The target was a tyrosine-type recombinase/integrase from Actinomycetes, possibly a single domain of the full protein. Enzymes of this family cut and rejoin DNA strands.

Target sequence: MLEEAVRDGLIQINPAKNRAKRSLNRNAFRGQSAEHASPRAHAIPDIKTPNRLARACGKVHQSYSDFLMLAALLAARSSEVSGLQVGDVDFDKNLVMIRRQVFPGKGGLVTKPTKSRKERRVPILEPLRPVLERLTDGKEPADSLLGGPKGGYLTTATVRDATNWDGVVAKLGLPDLTRHGLRHTGATWMADAGIPLHVLQDILGHASMETTRGYLHPDDRHLASAAEQANAFLSAAGQRKHTRRSSPATRGL

The starting design was a 64-residue minibinder with four strands followed by a helix.

Starting binder sequence: ELNILDVYEVFSEDGKEAYMFFLDDSIILMVRDGDTVKLFSDDGDLEISEEDIEYMLELIEEYF

The two are predicted to dock like this:
Amino acid sequence: MLEEAVRDGLIQINPAKNRAKRSLNRNAFRGQSAEHASPRAHAIPDIKTPNRLARACGKVHQSYSDFLMLAALLAARSSEVSGLQVGDVDFDKNLVMIRRQVFPGKGGLVTKPTKSRKERRVPILEPLRPVLERLTDGKEPADSLLGGPKGGYLTTATVRDATNWDGVVAKLGLPDLTRHGLRHTGATWMADAGIPLHVLQDILGHASMETTRGYLHPDDRHLASAAEQANAFLSAAGQRKHTRRSSPATRGL
Amino acid sequence: ELNILDVYEVFSEDGKEAYMFFLDDSIILMVRDGDTVKLFSDDGDLEISEEDIEYMLELIEEYF
């Protein structure tokens, strides 16, 4: 099914192939209580669910739908979506340039470079093109791409509050989903679509971090640790079986 | 001290493996190629300790 949808020349990974493995023991990954953990908390499992979410939020105002679609289809942080300008959209090259973040700070909204400190280019996916055409129509390049019902900046907190986000995601069966989960969802879709790894890194704004060879042999450490645990268990069990007697030395010595 | 919320296998073939580790607002990509591990981050302020890397590798072994 999904294998037939993967494009030629891309990474040859079935999107469904990795999802079952991802759901195992998610409680071990969270810093929250295990009883609040959910295997689906951070990514939306299919394409229909983001559309349902965007439609529900769009009933309050179209800008909230547009915010969510941009976050998912650009795999962008909420603060990066908040900071998009009309001039960042290049229809001729079919690209959106992600250049900045906008978020609440001391004294009001703060504009900063992206967290990677690099601008990045993201291809315009077909479902996003009509949204971008509408949002740019009749506007100047320095104008904000998105605005709320009163013309102000949209932030993740604004979207959460205006849409009754917790209620909406609970009805969709995704009670732990935040707006950050839209970026995670977009990233997993791009990976599943078979986008080459270096392109995915560019889209996400990834920069290299140095590592050492010591990390390349975790199996040896893991096996050594497992052997120590097993040896300790076997020693304790052996002591019960062979030393349970309270009497002195066996031969009355 | 990373608060890893989820891990996603991007691919595993030809002796190369790639994994995304999802934090709240950031994504770490780990690429394993034979004996080499490389990390990539979308957050220039994020620091990843040797202990964090061992934890990430243990998660991979546990779930993939």

The site included a largely nonpolar helical surface on the target, formed by H184, A187, T188, A191, L197, L200 and L204. Beside it lay a loop running through H206 to M209 and a basic patch made up of R77, K115 and R183. In the starting model, the binder's strands covered the helical surface, its fourth strand paired with the loop backbone, and its D25 and D42 formed salt bridges with the basic patch.

All structures and outcomes here were computed rather than measured, and real binding may differ. Each design was compared with the parent sequence, meaning the best one found up to that point.

## Design 1: D24->N

The substitution D24->N was predicted to weaken binding. In the parent sequence, the binder's loop residue D24 rested against target H180. Asparagine kept no consistent contact, and the binder adopted a different pose. The two side chains are nearly the same size, so the loss of negative charge near a basic part of the target was a plausible cause.

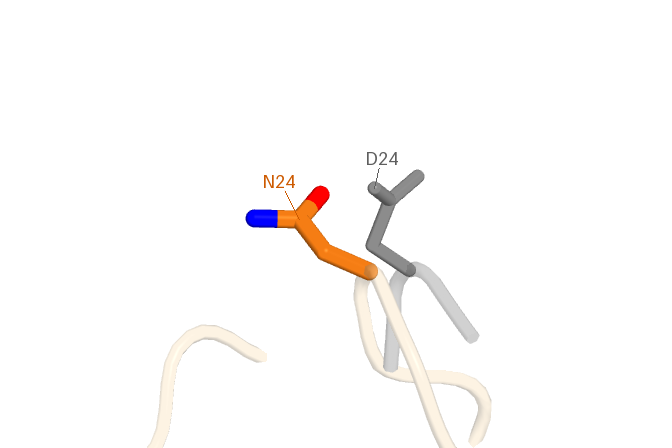
D24->N, with the old binder overlaid on the new pose; close-ups show the old side chain in gray, the new one in orange and target residues in blue, though none was near enough to draw here. Only one of the repeated predictions is pictured each time, with dashes for its possible hydrogen bonds; a bond that most other predictions lack is treated as absent in the text.

## Design 2: F11->Y

F11->Y was predicted to be harmless, with no clear gain. The binder's F11, in the loop after the first strand, had lain against target L197, whereas tyrosine only grazed it. The binder moved somewhat, and its F64 gained a backbone hydrogen bond to target R22. These changes may have offset each other, and the parent sequence was kept.

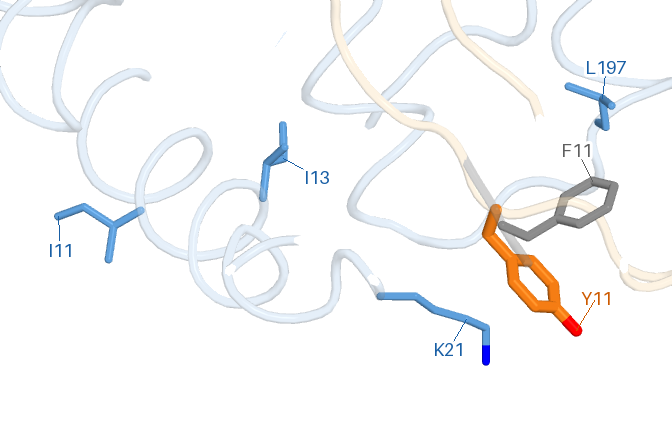
F11->Y, shown with target I11, I13, K21 and L197.

## Design 3: F64->M

Predicted binding was stronger with F64->M, at the binder's C terminus. Phenylalanine had only brushed target K21 and R22, and methionine made similarly faint contact with target L24. The pose shifted, and the binder's L57 lost its contact with target Y215. A flexible side chain may have been easier to accommodate than a rigid ring, but the contacts did not explain the gain. This design became the parent sequence.

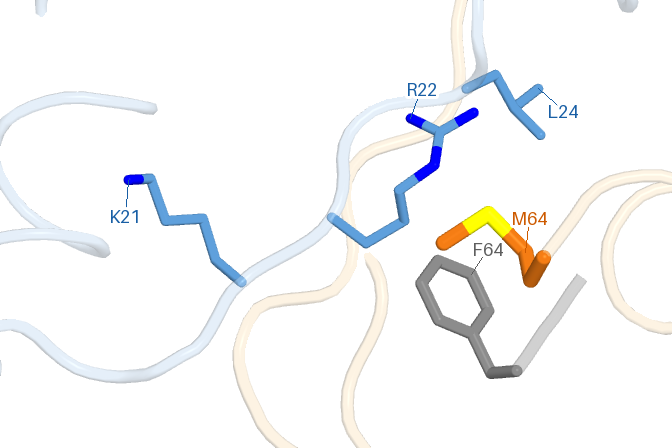
F64->M, shown with target K21, R22 and L24.

## Design 4: I53->N and E62->S

Together, I53->N and E62->S were predicted to impair binding severely. Both positions were in the binder's helix, where I53 had lightly touched target T211 and E62 had no regular partner. The variant could not be placed reliably on the target. Asparagine and serine both favor helices less than the residues they replaced, so the damage may have been to the binder's own fold. Neither substitution could be singled out.

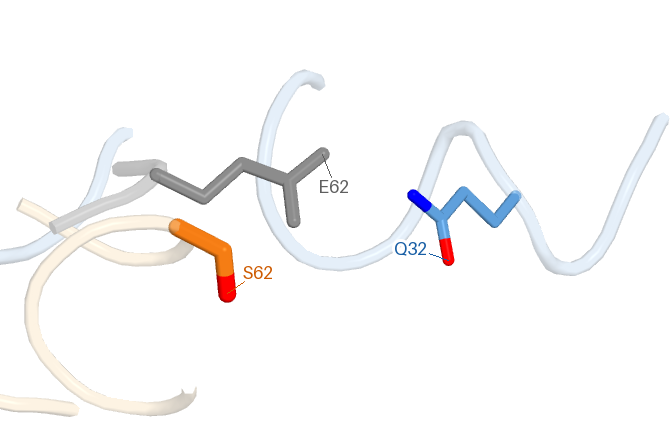
E62->S, with the variant overlaid on the parent's pose, near target Q32.

## Design 5: L5->E and M20->Y

With L5->E and M20->Y, predicted binding was far weaker. The binder's L5, in the first strand, had leaned on target H42, while M20, in the second, had covered target A187 and T188. No dependable pose emerged for the variant. Glutamate put a charge in place of a nonpolar contact, and tyrosine may have pushed a hydroxyl into a surface with little to bond it to. Either or both could have been responsible.

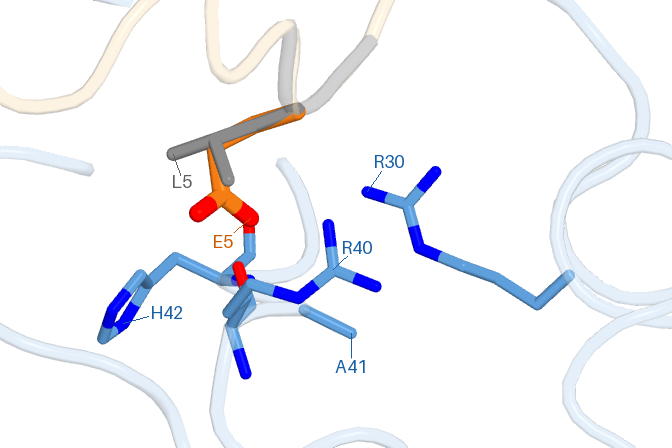
L5->E, with the variant overlaid on the parent's pose, near target R30, R40, A41 and H42.

## Design 6: F11->K and G44->P

The pair F11->K and G44->P was predicted to be harmful. Lysine did not keep the contact that the binder's F11 had made with target L197, and binder A18 also came away from that leucine as the pose shifted. In the loop after the fourth strand, G44 had formed a backbone hydrogen bond with target K115. Proline sat against target K115 and S116 without that bond, consistent with its restricted backbone and lack of an amide hydrogen. Each substitution removed an interaction, so their shares of the loss were unclear.

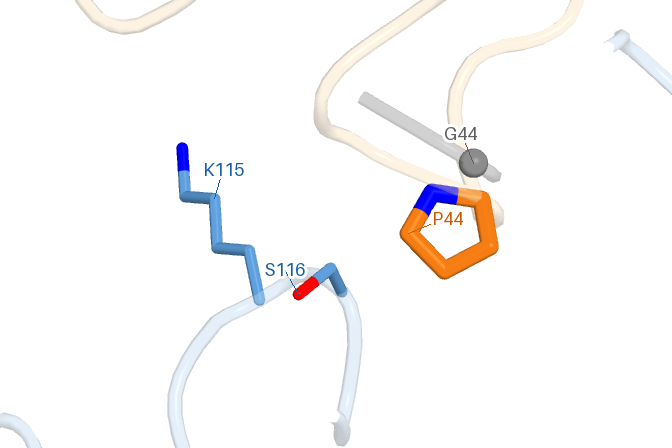
G44->P, shown with target K115 and S116.

## Design 7: F22->Q

On its own, F22->Q was predicted to weaken binding greatly. The ring of F22 had extended from the binder's second strand onto target H184 and T188, in the middle of the site. With glutamine there, the model found no convincing arrangement of the complex. This suggested that the position needed a broad nonpolar side chain, which a flexible polar amide could not replace.

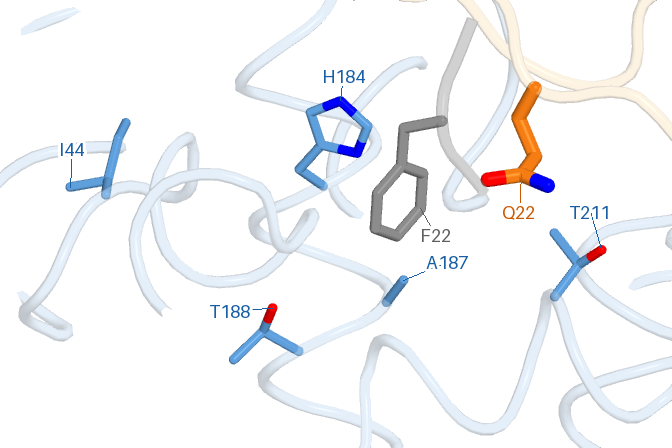
F22->Q, shown with target I44, H184, A187, T188 and T211.

## Design 8: V31->Y and E61->R

V31->Y combined with E61->R was predicted to improve binding. In the binder's third strand, V31 had scarcely reached target L197, but the larger tyrosine settled against it. Position 61, in the helix, had no lasting target contact as either glutamate or arginine. With a shift in pose, binder D6 gained a hydrogen bond to the backbone of target L24, and binder D43 a salt bridge with target K115.

Better coverage of L197 was an appealing explanation, although the charge reversal could also have contributed. Both substitutions were carried forward in the new parent sequence.

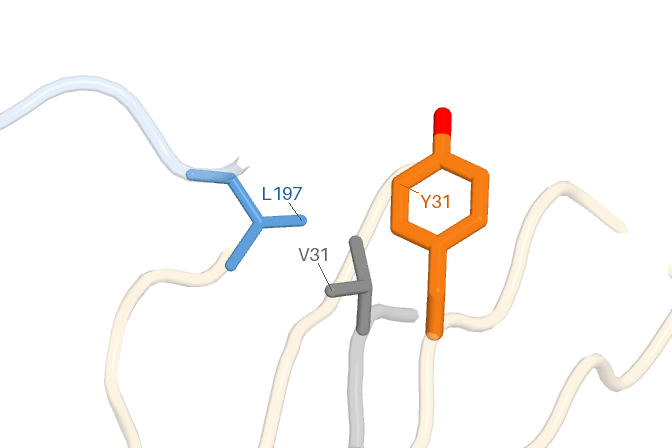
V31->Y, shown with target L197.

## Design 9: L5->G

Predicted binding became weaker after L5->G. Where the binder's leucine had rested on target H42, glycine only skimmed A41 and H42. The neighboring binder residues rearranged: D6 moved its hydrogen bond from the backbone of target L24 to that of A43, V7 left target L24, and Y8 lost its hydrogen bond to target D192.

New contacts of binder V10 with target L200 and binder F11 with target P196 did not compensate. Glycine may have loosened the first strand as well as removing a useful side chain.

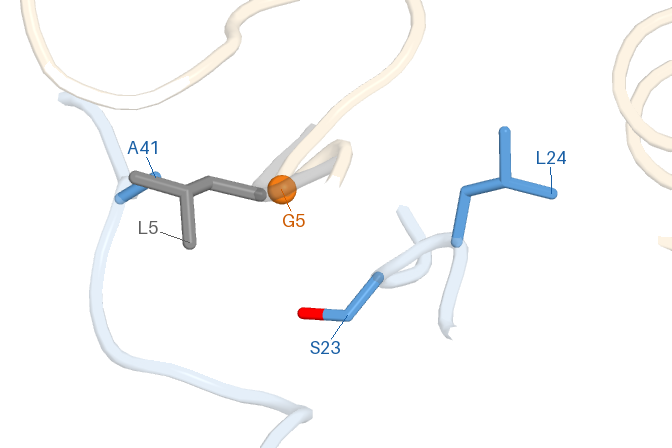
L5->G, with the old binder overlaid on the new pose, near target S23, L24 and A41.

## Design 10: S26->D and V37->L

S26->D and V37->L were together predicted to impair binding. The binder's loop residue S26 had been in light contact with target R77, K115, R183 and H184. Aspartate might have suited that basic patch, yet it kept only a faint contact with H184. In the fourth strand, V37 had no consistent partner, while L37 formed a backbone hydrogen bond with target R213.

In the shifted pose, binder V10 and F11 gained contacts around target P196, L197 and L200. However, binder D6 and V7 lost target L24, and binder M20 lost target T188. Those losses may have outweighed the gains, but they could not be assigned to one substitution.

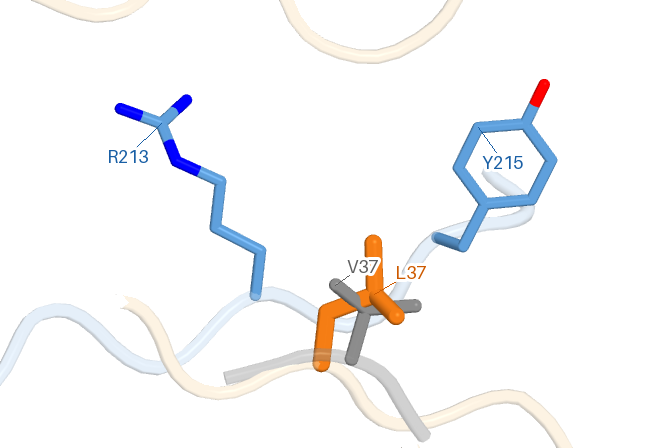
V37->L, with the old binder overlaid on the new pose, near target R213 and Y215.

## Design 11: K16->R and M20->F

The combination of K16->R and M20->F was predicted to strengthen binding. Binder loop position 16 stayed clear of the target in both forms. At position 20, methionine had contacted target A187 and T188, whereas phenylalanine kept A187 and reached L197, L200 and L204. The accompanying shift cost binder D6 its hydrogen bond to target L24, binder Y8 its contact with target K21, and binder I27 its contact with target R183.

Filling the leucine-lined hollow with a nonpolar ring was the likelier source of the gain, though it was not tested alone. The result also suggested that ring size alone did not account for design 5, which had carried tyrosine here along with L5->E. This design became the parent sequence.

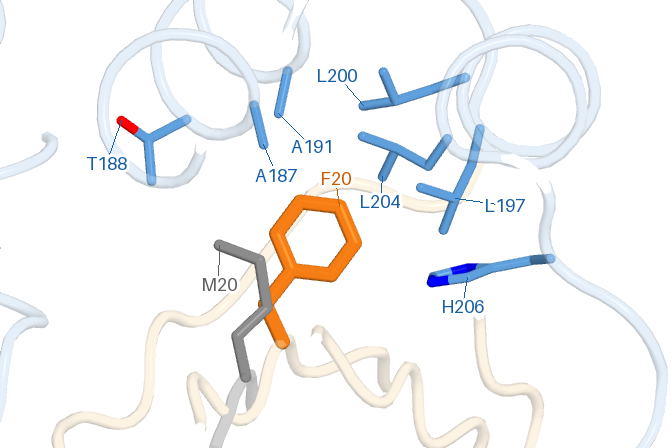
M20->F, shown with target A187, T188, A191, L197, L200, L204 and H206.

## Design 12: F40->Y

F40->Y left predicted binding about the same. In the binder's fourth strand, either ring lay along target H206, A207 and S208, and the hydroxyl added no new interaction. The pose shifted, and binder V37 lost a contact with target Y215. The shared aromatic ring appeared to be sufficient, and the parent sequence was retained.

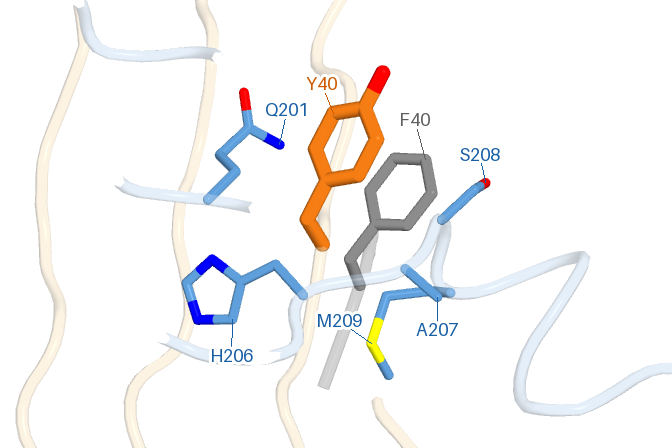
F40->Y, shown with target Q201, H206, A207, S208 and M209.

## Design 13: I4->W and G34->Y

Introducing I4->W and G34->Y was predicted to be very harmful. Neither binder loop position had held a regular target contact, and the variant's placement was too uncertain to interpret. Lost contacts therefore offered no explanation. G34 may have allowed a tight turn between the third and fourth strands, or the added bulk at either position may have disturbed the fold or the docking.

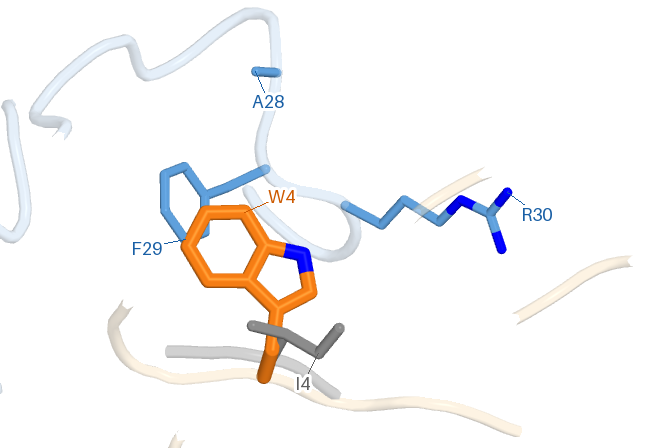
I4->W, with the variant overlaid on the parent's pose, near target A28, F29 and R30.

## Design 14: E9->A and Y55->Q

The substitutions E9->A and Y55->Q were predicted to be harmless overall. Position 9, in the binder's first strand, had no stable target contact before or after. In the helix, Y55 had lain against target R30, and glutamine gave that up. Meanwhile the binder moved enough for its I27 to regain target R183. The R30 contact seemed dispensable in this setting, but with no clear benefit the parent sequence stayed unchanged.

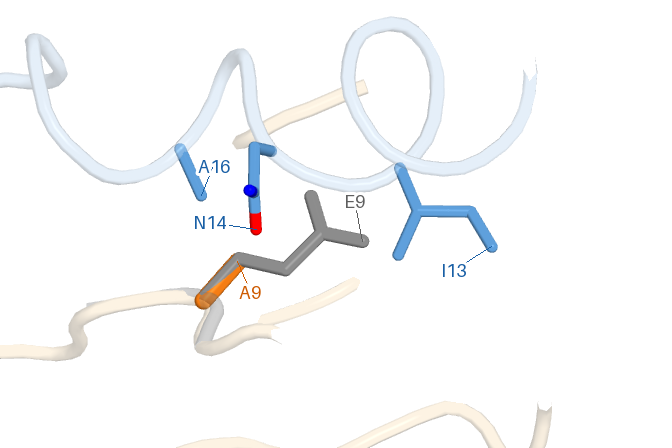
E9->A, with the old binder overlaid on the new pose, near target I13, N14 and A16.

## Design 15: E13->Y and R61->N

Predicted binding was much weaker with E13->Y and R61->N. The binder's loop residue E13 had sat against target P196 and hydrogen-bonded to both H198 and the backbone of L197. Binder R61 had no steady partner. The variant yielded no trustworthy pose.

A carboxylate suits the exposed backbone amides at the start of a helix, and tyrosine probably could not reproduce that arrangement. Asparagine may also have destabilized the binder's helix, so the cause remained unresolved.

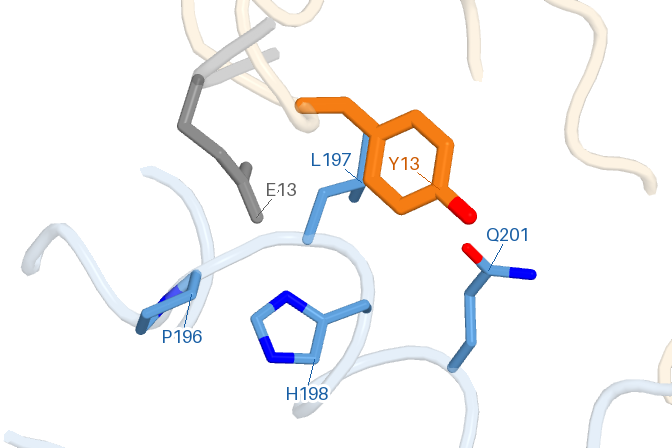
E13->Y, with the variant overlaid on the parent's pose, near target P196, L197, H198 and Q201.

## What the predictions favored

The best sequence overall was design 11, which carried K16->R, M20->F, V31->Y, E61->R and F64->M. Its predicted binding was far stronger than that of the starting design, and its interface was modelled with confidence.

Final binder sequence: ELNILDVYEVFSEDGREAYFFFLDDSIILMYRDGDTVKLFSDDGDLEISEEDIEYMLELIREYM

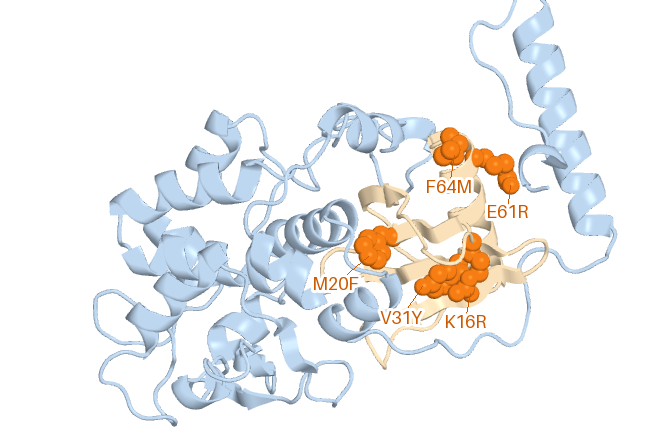
The final complex, with the target in pale blue, the binder in pale orange and the side chains that differ from the start as orange spheres.

The predictions favored nonpolar and aromatic side chains over the target's helical surface. Binder F22 covered target I44, H184 and T188, and F20 filled the hollow beside target L197, L200 and L204, with binder V10, I27 and L29 around them. At the rim, tyrosines combined surface contact with hydrogen bonds, binder Y8 to target D192 and binder Y31 to target Q201.

Acidic residues suited the polar edges. Binder D25 formed salt bridges with target R77 and K115, D42 with R77 and R183, and D6 with R22, while binder E13 hydrogen-bonded at target L197 and H198. Backbone pairing joined binder L39 and S41 to target M209 and A207, and binder G44 to target K115. Between these pairings, binder position 40 accepted either phenylalanine or tyrosine.

The predictions argued against glutamine at binder position 22, asparagine at 24 and glycine at 5, each tested alone. Evidence from paired substitutions was less certain, but it discouraged replacing E13, putting proline at 44, adding bulk at 4 and 34, and introducing poor helix formers into the binder's helix.